Side-chain changes in an antibody Fv modelled against KmtR

The starting design was an antibody Fv, made of heavy-chain (HC) and light-chain (LC) variable domains, that sat on a largely helical surface of KmtR, a helix-turn-helix transcriptional regulator from an unclassified Streptomyces. All structures and outcomes described here were computed, and none was measured.

Target sequence: MFALLADSTRLHLLWLLAQEEADVGTLSELCAASRTGVSQHLAKLRLAGLVDTRREGRHVVYRLTDGHLRRLVIEALSHADHRVTGAAAHD

Starting design: VH: EVQLVESGGGVVQPGGSLRLSCAASGFILGNVSMHWVRQAPGKGLEWVSVINFIGGKTYYADSVKGRFSISRDDSKNSLYLQMNSLRTEDTALYYCAKSYLLLDPETGRLNYLLGVWGQGTTVTVSS VL: QSVLTQPPSASGTPGQRVTISCSGSSSNIGSYYVNWYQQLPGTAPKLLIYSDNRRPSGVPDRFSGSKSGTSASLAISGLQSEDEADYYCAAADNSGGLVFGGGTKLTVL

The predicted pose of the binder on its target:
Amino acid sequence: MFALLADSTRLHLLWLLAQEEADVGTLSELCAASRTGVSQHLAKLRLAGLVDTRREGRHVVYRLTDGHLRRLVIEALSHADHRVTGAAAHD
Amino acid sequence: EVQLVESGGGVVQPGGSLRLSCAASGFILGNVSMHWVRQAPGKGLEWVSVINFIGGKTYYADSVKGRFSISRDDSKNSLYLQMNSLRTEDTALYYCAKSYLLLDPETGRLNYLLGVWGQGTTVTVSS
Amino acid sequence: QSVLTQPPSASGTPGQRVTISCSGSSSNIGSYYVNWYQQLPGTAPKLLIYSDNRRPSGVPDRFSGSKSGTSASLAISGLQSEDEADYYCAAADNSGGLVFGGGTKLTVL
């Protein structure tokens, strides 16, 4: 799991999927990453059991596999967010 | 289909209170950041408040801080804005908006993308 | 309380290129991405440009955005009559919220 979280694009994908399920096209757009690169990252995440899929029409929609993973992703990335936004966040 | 429907607007006297509602469908409201944005007649957009998906943390524009309270009810998939001590300058069309919150993992910069908006509900504060 | 500065109006003729400026400070545009919203008459705003220069699906490529320092710009090439709308820039600020520009009414002559 930790090695899968070391890549910044995969972290961003998990952060987006914690908010809402999405297809590759949407994730590629929001991450500013190639469709091929996003597909490869999602394949790694799917193989590791971190995301799964369903078919919606002609699109494959990705989601986090469970609510525990969602909470873990939010907790991990909120901590990183505090390190950078802490100076901007004031009383 | 993702939809937001605001309600609860009306006419109220200065000093009064009003509670706006925003019913969401097509997504889980508690998983995303939600905003209120208002627009006075003939004027521009003014951001009012956000409840973000990170621990439900809330932020307010200075013009409403201490008078307005944003909240959500996950069981009803709904967002609320409790407005107290209303003033004539609070007269506006109130939109709710759903956002993605983008995060640059390298810099930690945040970006709210207000991608889905409701039709708005009108609040008129007059004597 | 911060407001991003936009010209109150802009105009052009069909086929022209017009630009709309947005000026802020280091506490908003200088530290955060700029998004642009289009509001057609009588409708809710619509996301037009995000993260300074990216277009959502469905937005024509004649809309483009850029940012330099504490200023941002929306450019519309090949101006069309349906582009007549109000345009708003927006950014996060250091207080944890958002700030909008005052809006620019674009008239297509």

Numbering is sequential along each chain. From CDR-H3, HC Lys98 and Tyr100 met target Glu20, HC Leu101 and Leu103 lay against target Trp15, and HC Leu102 rested on target Leu30. HC Asn31 and Phe53, from the other heavy-chain loops, reached target Gln19, Arg70 and Ile74 between them, while the light chain contacted target Glu29 and Ala32. This design served as the initial running best.

Trial 1 tested LC Asn94→Ala, which was classified as neutral for predicted affinity. The CDR-L3 asparagine had only grazed target Ala88, and alanine made no lasting contact, so there was apparently little to lose. The mutation was not kept.

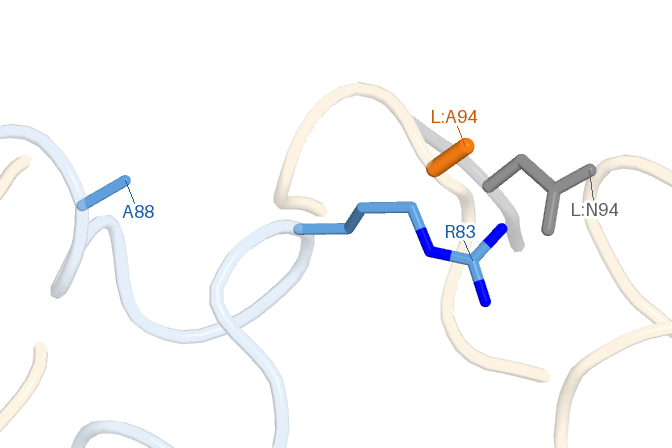
LC Asn94→Ala near target Arg83 and Ala88, with the old side chain gray, the new one orange and target residues blue. Only one of the repeated predictions is pictured each time, with dashes for its possible hydrogen bonds; only those that persist from model to model count as bonds in the text.

In trial 2, HC Tyr100→Val was compared with the running best, and its predicted binding was judged better. Tyrosine had hydrogen-bonded to target Glu20 and leaned against Glu20 and Leu30, whereas valine merely brushed target Leu16 and Gln19. The lost contacts do not explain a gain, although a compact side chain may suit this part of CDR-H3. Valine was carried forward.

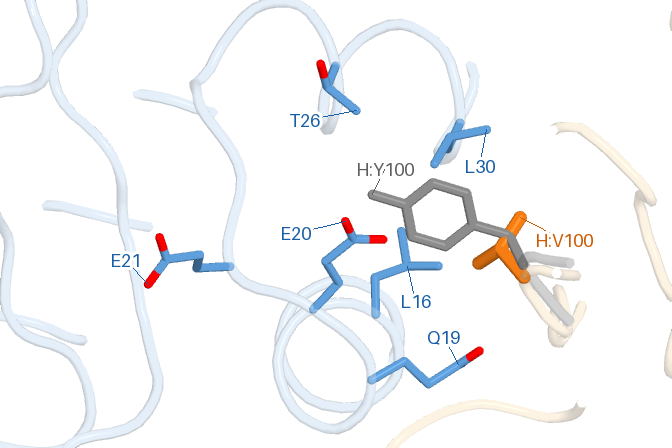
HC Tyr100→Val with target Leu16, Gln19, Glu20 and Leu30.

For HC Phe53→Tyr, in trial 3, the prediction was far worse. The CDR-H2 phenylalanine had nestled against target Trp15, Gln19 and Ile74, but the variant could not be placed reliably on the target. The added hydroxyl may have lacked room or a polar partner in this partly hydrophobic site. Phenylalanine stayed.

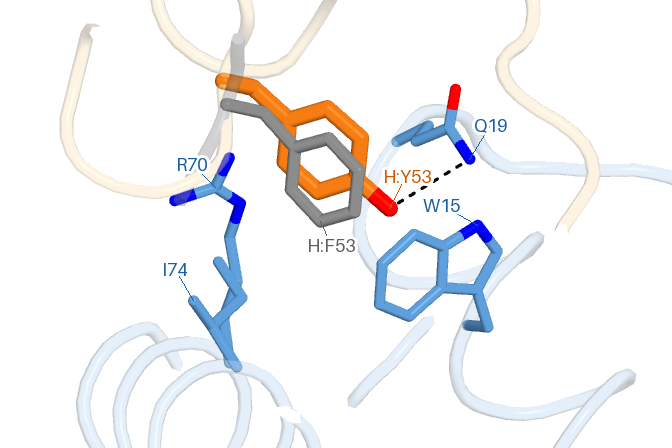
HC Phe53→Tyr with target Trp15, Gln19, Arg70 and Ile74.

Trial 4 combined HC Lys57→Ser + HC Val100→Tyr and was classified as strongly reducing predicted affinity. Neither residue at HC 57 engaged the target consistently. Tyrosine regained its contacts with target Glu20 and Leu30, while LC Ser57 lost a hydrogen bond to target Glu29. The decline could not be apportioned between the mutations, and both were dropped.

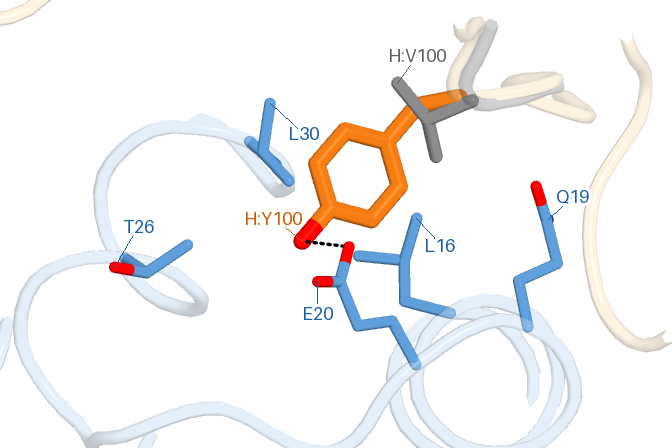
HC Val100→Tyr with target Leu16, Gln19, Glu20 and Leu30.

The HC Leu102→Val variant of trial 5 was predicted to bind far worse than the running best. Leucine had rested on target Leu30, and with valine no dependable binding arrangement emerged. Being shorter and branched nearer the backbone, valine may have fallen short of that hydrophobic partner or disturbed the loop. Leucine was retained.

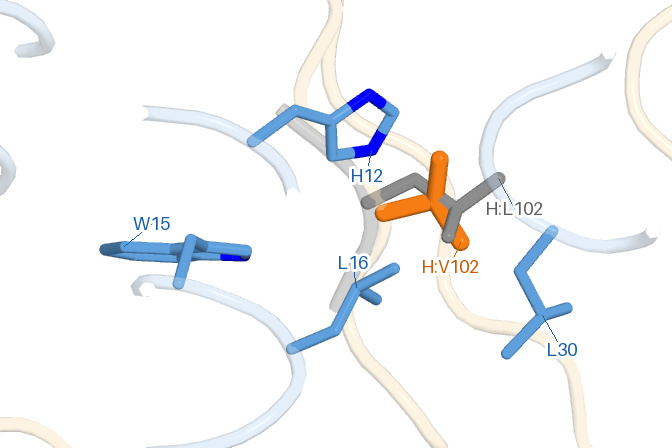
HC Leu102→Val with target His12, Trp15, Leu16 and Leu30.

In a word, the prediction for HC Ser33→Ala + LC Asn94→Ser in trial 6 was better. Neither position held a stable target contact before or after, and HC Ile54 gave up its packing against target Ile74. The contacts therefore offered no explanation, and neither mutation could be credited alone. Both entered the running best.

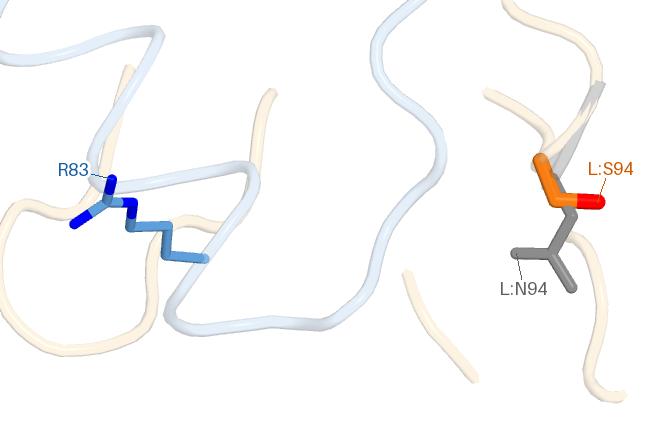
LC Asn94→Ser near target Arg83.

Trial 7 made HC Val100→Tyr alone and was classified as reducing predicted affinity. Light contact with target Leu16, Gln19 and Leu30 gave way to a hydrogen bond with Glu20 and closer packing on Glu20 and Leu30. As in trial 2, the richer contacts went with the poorer prediction, suggesting that accommodating the ring carried a cost. Valine remained.

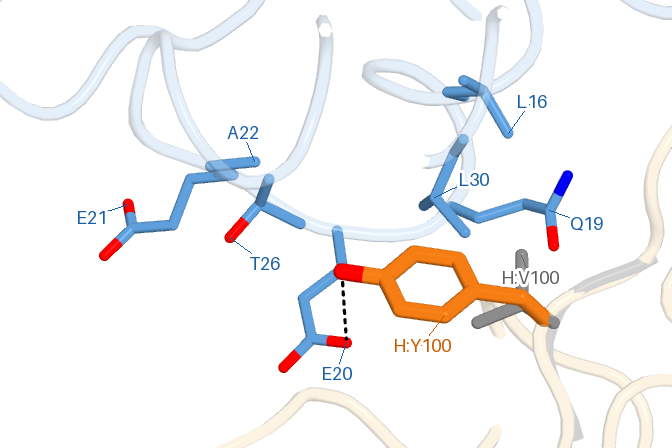
HC Val100→Tyr with target Leu16, Gln19, Glu20 and Leu30.

In trial 8, HC Thr107→Asn was judged about equivalent to the running best in modelled binding. The CDR-H3 threonine had skimmed target Val84 and Thr85, and asparagine found no regular partner. These marginal contacts seemed dispensable, and the mutation was not adopted.

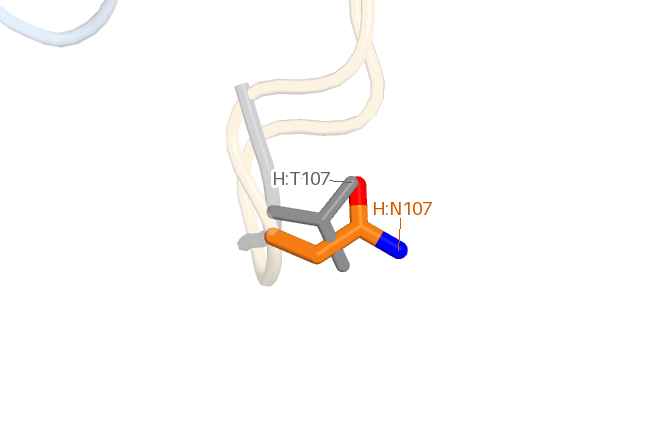
HC Thr107→Asn, with no target residue close enough to be drawn.

The prediction for HC Leu101→Glu + LC Ser94→Val, in trial 9, was far worse. Glutamate preserved the main-chain hydrogen bonds to target Trp15 and Gln19 and the packing on Trp15, but brought its negative charge near target Asp81. LC Val94 newly grazed target Thr85, and HC Ile54 regained target Ile74. Repulsion from Asp81 was a plausible cause, though the mutations were not separated. Both were discarded.

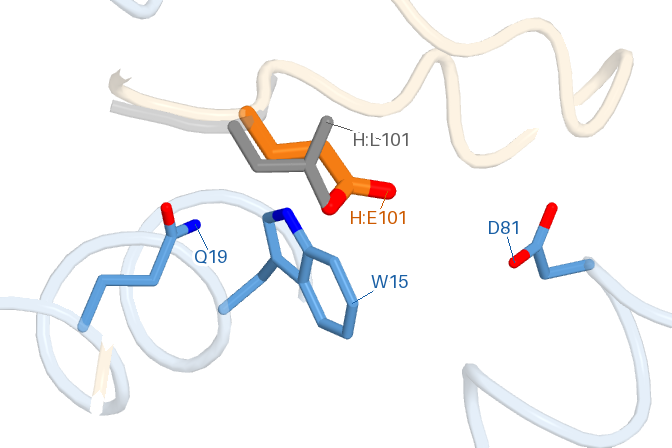
HC Leu101→Glu with target Trp15, Gln19 and Asp81.

Trial 10 introduced HC Asn31→Ile, classified as strongly reducing predicted affinity. The CDR-H1 asparagine had lain against target Gln19 and Arg70, hydrogen-bonding to Arg70 through both main chain and side chain. The isoleucine variant gave no trustworthy complex, perhaps because its branched, nonpolar side chain could not partner the arginine. Asparagine was kept.

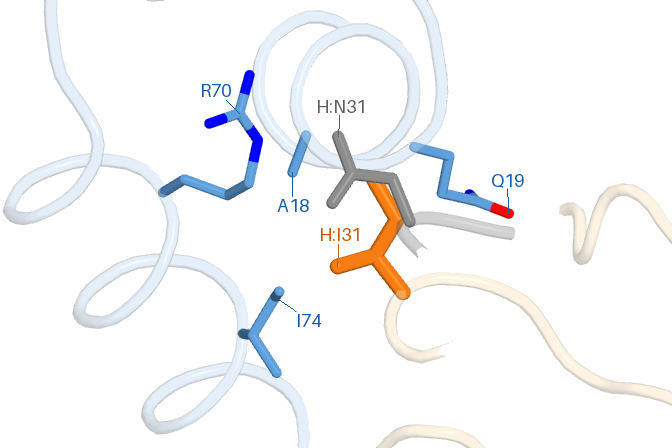
HC Asn31→Ile with target Ala18, Gln19, Arg70 and Ile74.

The HC Gly55→Glu variant of trial 11 was predicted to bind better than the running best. The CDR-H2 glycine had made no persistent contact, and glutamate placed its charge near target Glu75. Like charges ordinarily repel, so the contacts did not account for the improvement. Glutamate was carried forward.

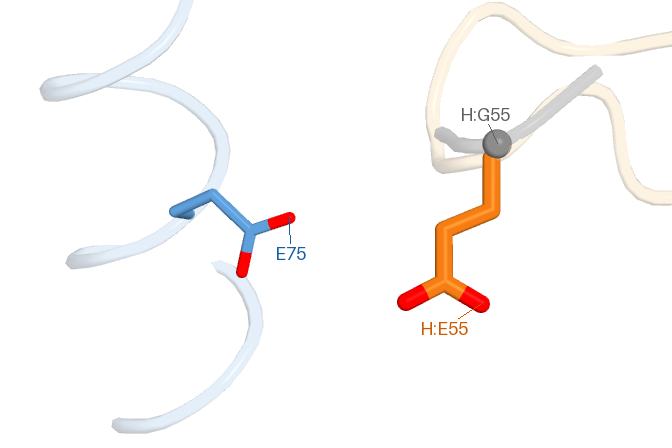
HC Gly55→Glu near target Glu75.

For HC Pro105→Leu + LC Tyr50→Phe, in trial 12, the predicted outcome was better. Proline had rested on target His12, whereas leucine spread across Ser8, Leu11 and His12. At LC framework position 50, a hydrogen bond to the target Glu29 backbone and packing on Leu30 were exchanged for packing on Glu29. Wider coverage of the helix by leucine may have helped, but its share was not isolated. Both mutations were adopted.

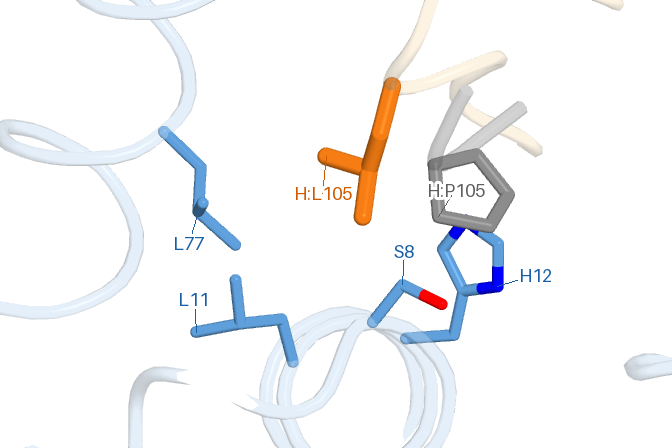
HC Pro105→Leu with target Ser8, Leu11, His12 and Leu77.

Trial 13 paired HC Asn31→His + HC Leu101→Tyr and was classified as neutral for predicted affinity. Histidine kept the packing on target Gln19 and Arg70 and a side-chain hydrogen bond to Arg70, but lost the main-chain bond. Tyrosine reproduced the contacts of leucine with target Trp15 and Gln19. The Fv shifted on the target, yet the preserved interactions apparently sufficed. Neither mutation was kept.

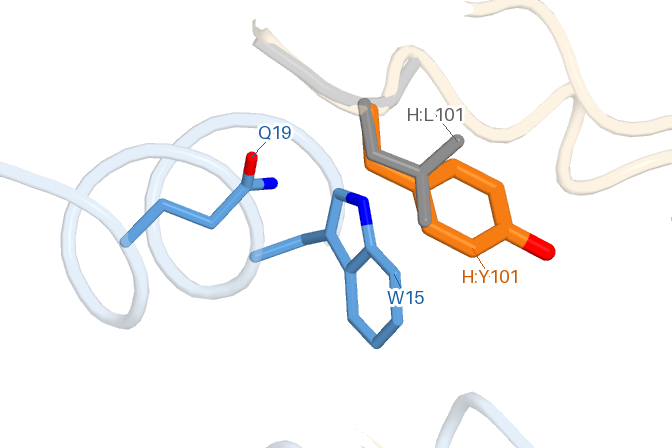
HC Leu101→Tyr with target Trp15 and Gln19.

In trial 14, HC Leu102→Pro + HC Leu105→Pro was judged far worse than the running best in modelled binding. HC Pro102 only skirted target Leu30 and nearby residues, and HC Pro105 held target Ser8 but lost Leu11 and His12. HC Leu101 also came off target Trp15, and HC Leu103 off target Leu77. Together, the conformationally restricted prolines probably reshaped CDR-H3. Both leucines stayed.

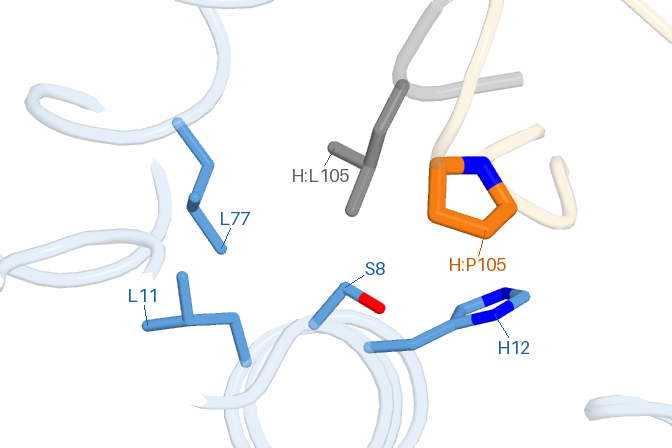
HC Leu105→Pro with target Ser8, Leu11, His12 and Leu77.

The prediction for LC Arg54→Ile, in trial 15, could be summed up as neutral. The CDR-L2 arginine had lain against target Ala32, while isoleucine made only glancing contact with Glu29 and Ala32. LC Phe50 gained packing on target Leu30, which may have compensated. The running best was unchanged.

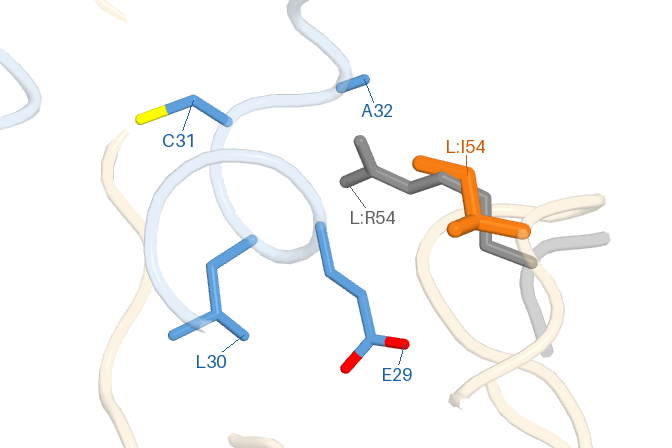
LC Arg54→Ile with target Glu29, Leu30, Cys31 and Ala32.

Trial 16 tested HC Glu106→Asp, classified as neutral for predicted affinity. The mutation shortened a CDR-H3 side chain while conserving its charge, and neither version contacted the target consistently. It was not taken forward.

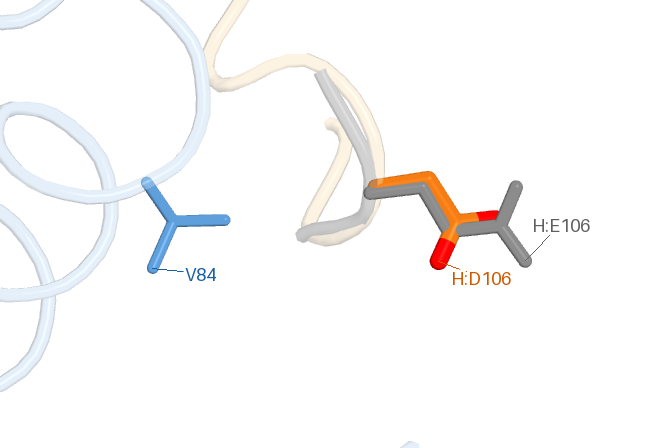
HC Glu106→Asp near target Val84.

The HC Ile54→Leu + HC Leu101→Ile variant of trial 17 was predicted to bind worse than the running best. HC 54 moved from target Ser78 to Ile74, and HC Ile101 maintained the contacts with target Trp15 and Gln19. However, HC Leu103 lost its main-chain hydrogen bond to target His12, and HC Leu105 its packing there. Altered branching at either mutated site may have eased CDR-H3 away from His12. Both mutations were dropped.

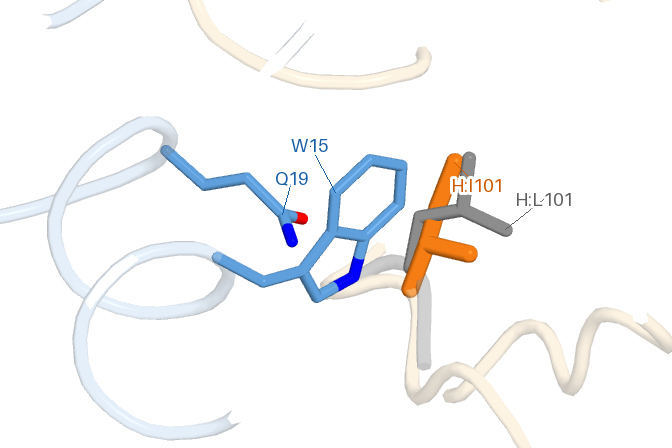
HC Leu101→Ile with target Trp15 and Gln19.

For HC Leu101→Asp, in trial 18, the prediction was neutral. Aspartate gave up the packing on target Trp15 but retained the main-chain hydrogen bonds to Trp15 and Gln19, suggesting that the backbone did much of the work here. Unlike the longer glutamate in trial 9, it showed no close approach to target Asp81, so negative charge itself appeared tolerable. Leucine remained.

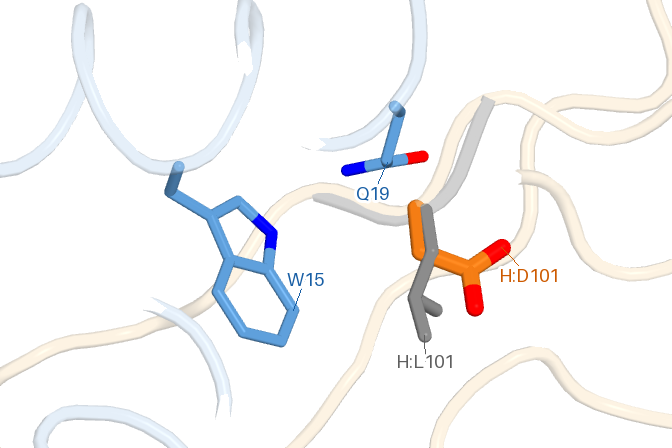
HC Leu101→Asp with target Trp15 and Gln19.

The best design overall was that of trial 12, carrying HC Ser33→Ala + HC Gly55→Glu + HC Tyr100→Val + HC Pro105→Leu + LC Tyr50→Phe + LC Asn94→Ser. It was predicted to bind far better than the starting design, and its interface was modelled with confidence.

Final design: VH: EVQLVESGGGVVQPGGSLRLSCAASGFILGNVAMHWVRQAPGKGLEWVSVINFIEGKTYYADSVKGRFSISRDDSKNSLYLQMNSLRTEDTALYYCAKSVLLLDLETGRLNYLLGVWGQGTTVTVSS VL: QSVLTQPPSASGTPGQRVTISCSGSSSNIGSYYVNWYQQLPGTAPKLLIFSDNRRPSGVPDRFSGSKSGTSASLAISGLQSEDEADYYCAAADSSGGLVFGGGTKLTVL

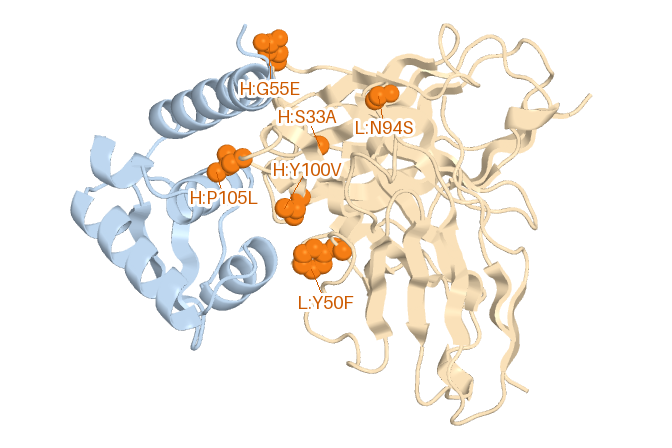
The final complex, with the target pale blue, the binder pale orange and side chains that differ from the start as orange spheres.

Against this target, the predictions favored a leucine-rich CDR-H3, with HC Leu102 on target Leu30, HC Leu103 on target Trp15 and Leu77, and HC Leu105 along target Ser8, Leu11 and His12. Main-chain hydrogen bonds from HC 101 and 103 to target His12, Trp15 and Gln19 accompanied this packing, and the side chain at HC 101 had some latitude. The favored neighbors were compact valine at HC 100, phenylalanine at HC 53 and a hydrogen-bonding residue at HC 31 facing target Arg70. The salt bridge from HC Lys98 to target Glu20 and the bond from LC Ser57 to target Glu29 were present in the best design, but neither residue was varied. HC Glu55 and the pair HC Ala33 and LC Ser94 were favored for reasons the contacts did not reveal.

The predictions disfavored tyrosine at HC 53 or 100, valine at HC 102, isoleucine at HC 31 and prolines together at HC 102 and 105. Combinations that put an acid near target Asp81 or loosened the hold on target His12 also fared poorly, although their causes were less certain.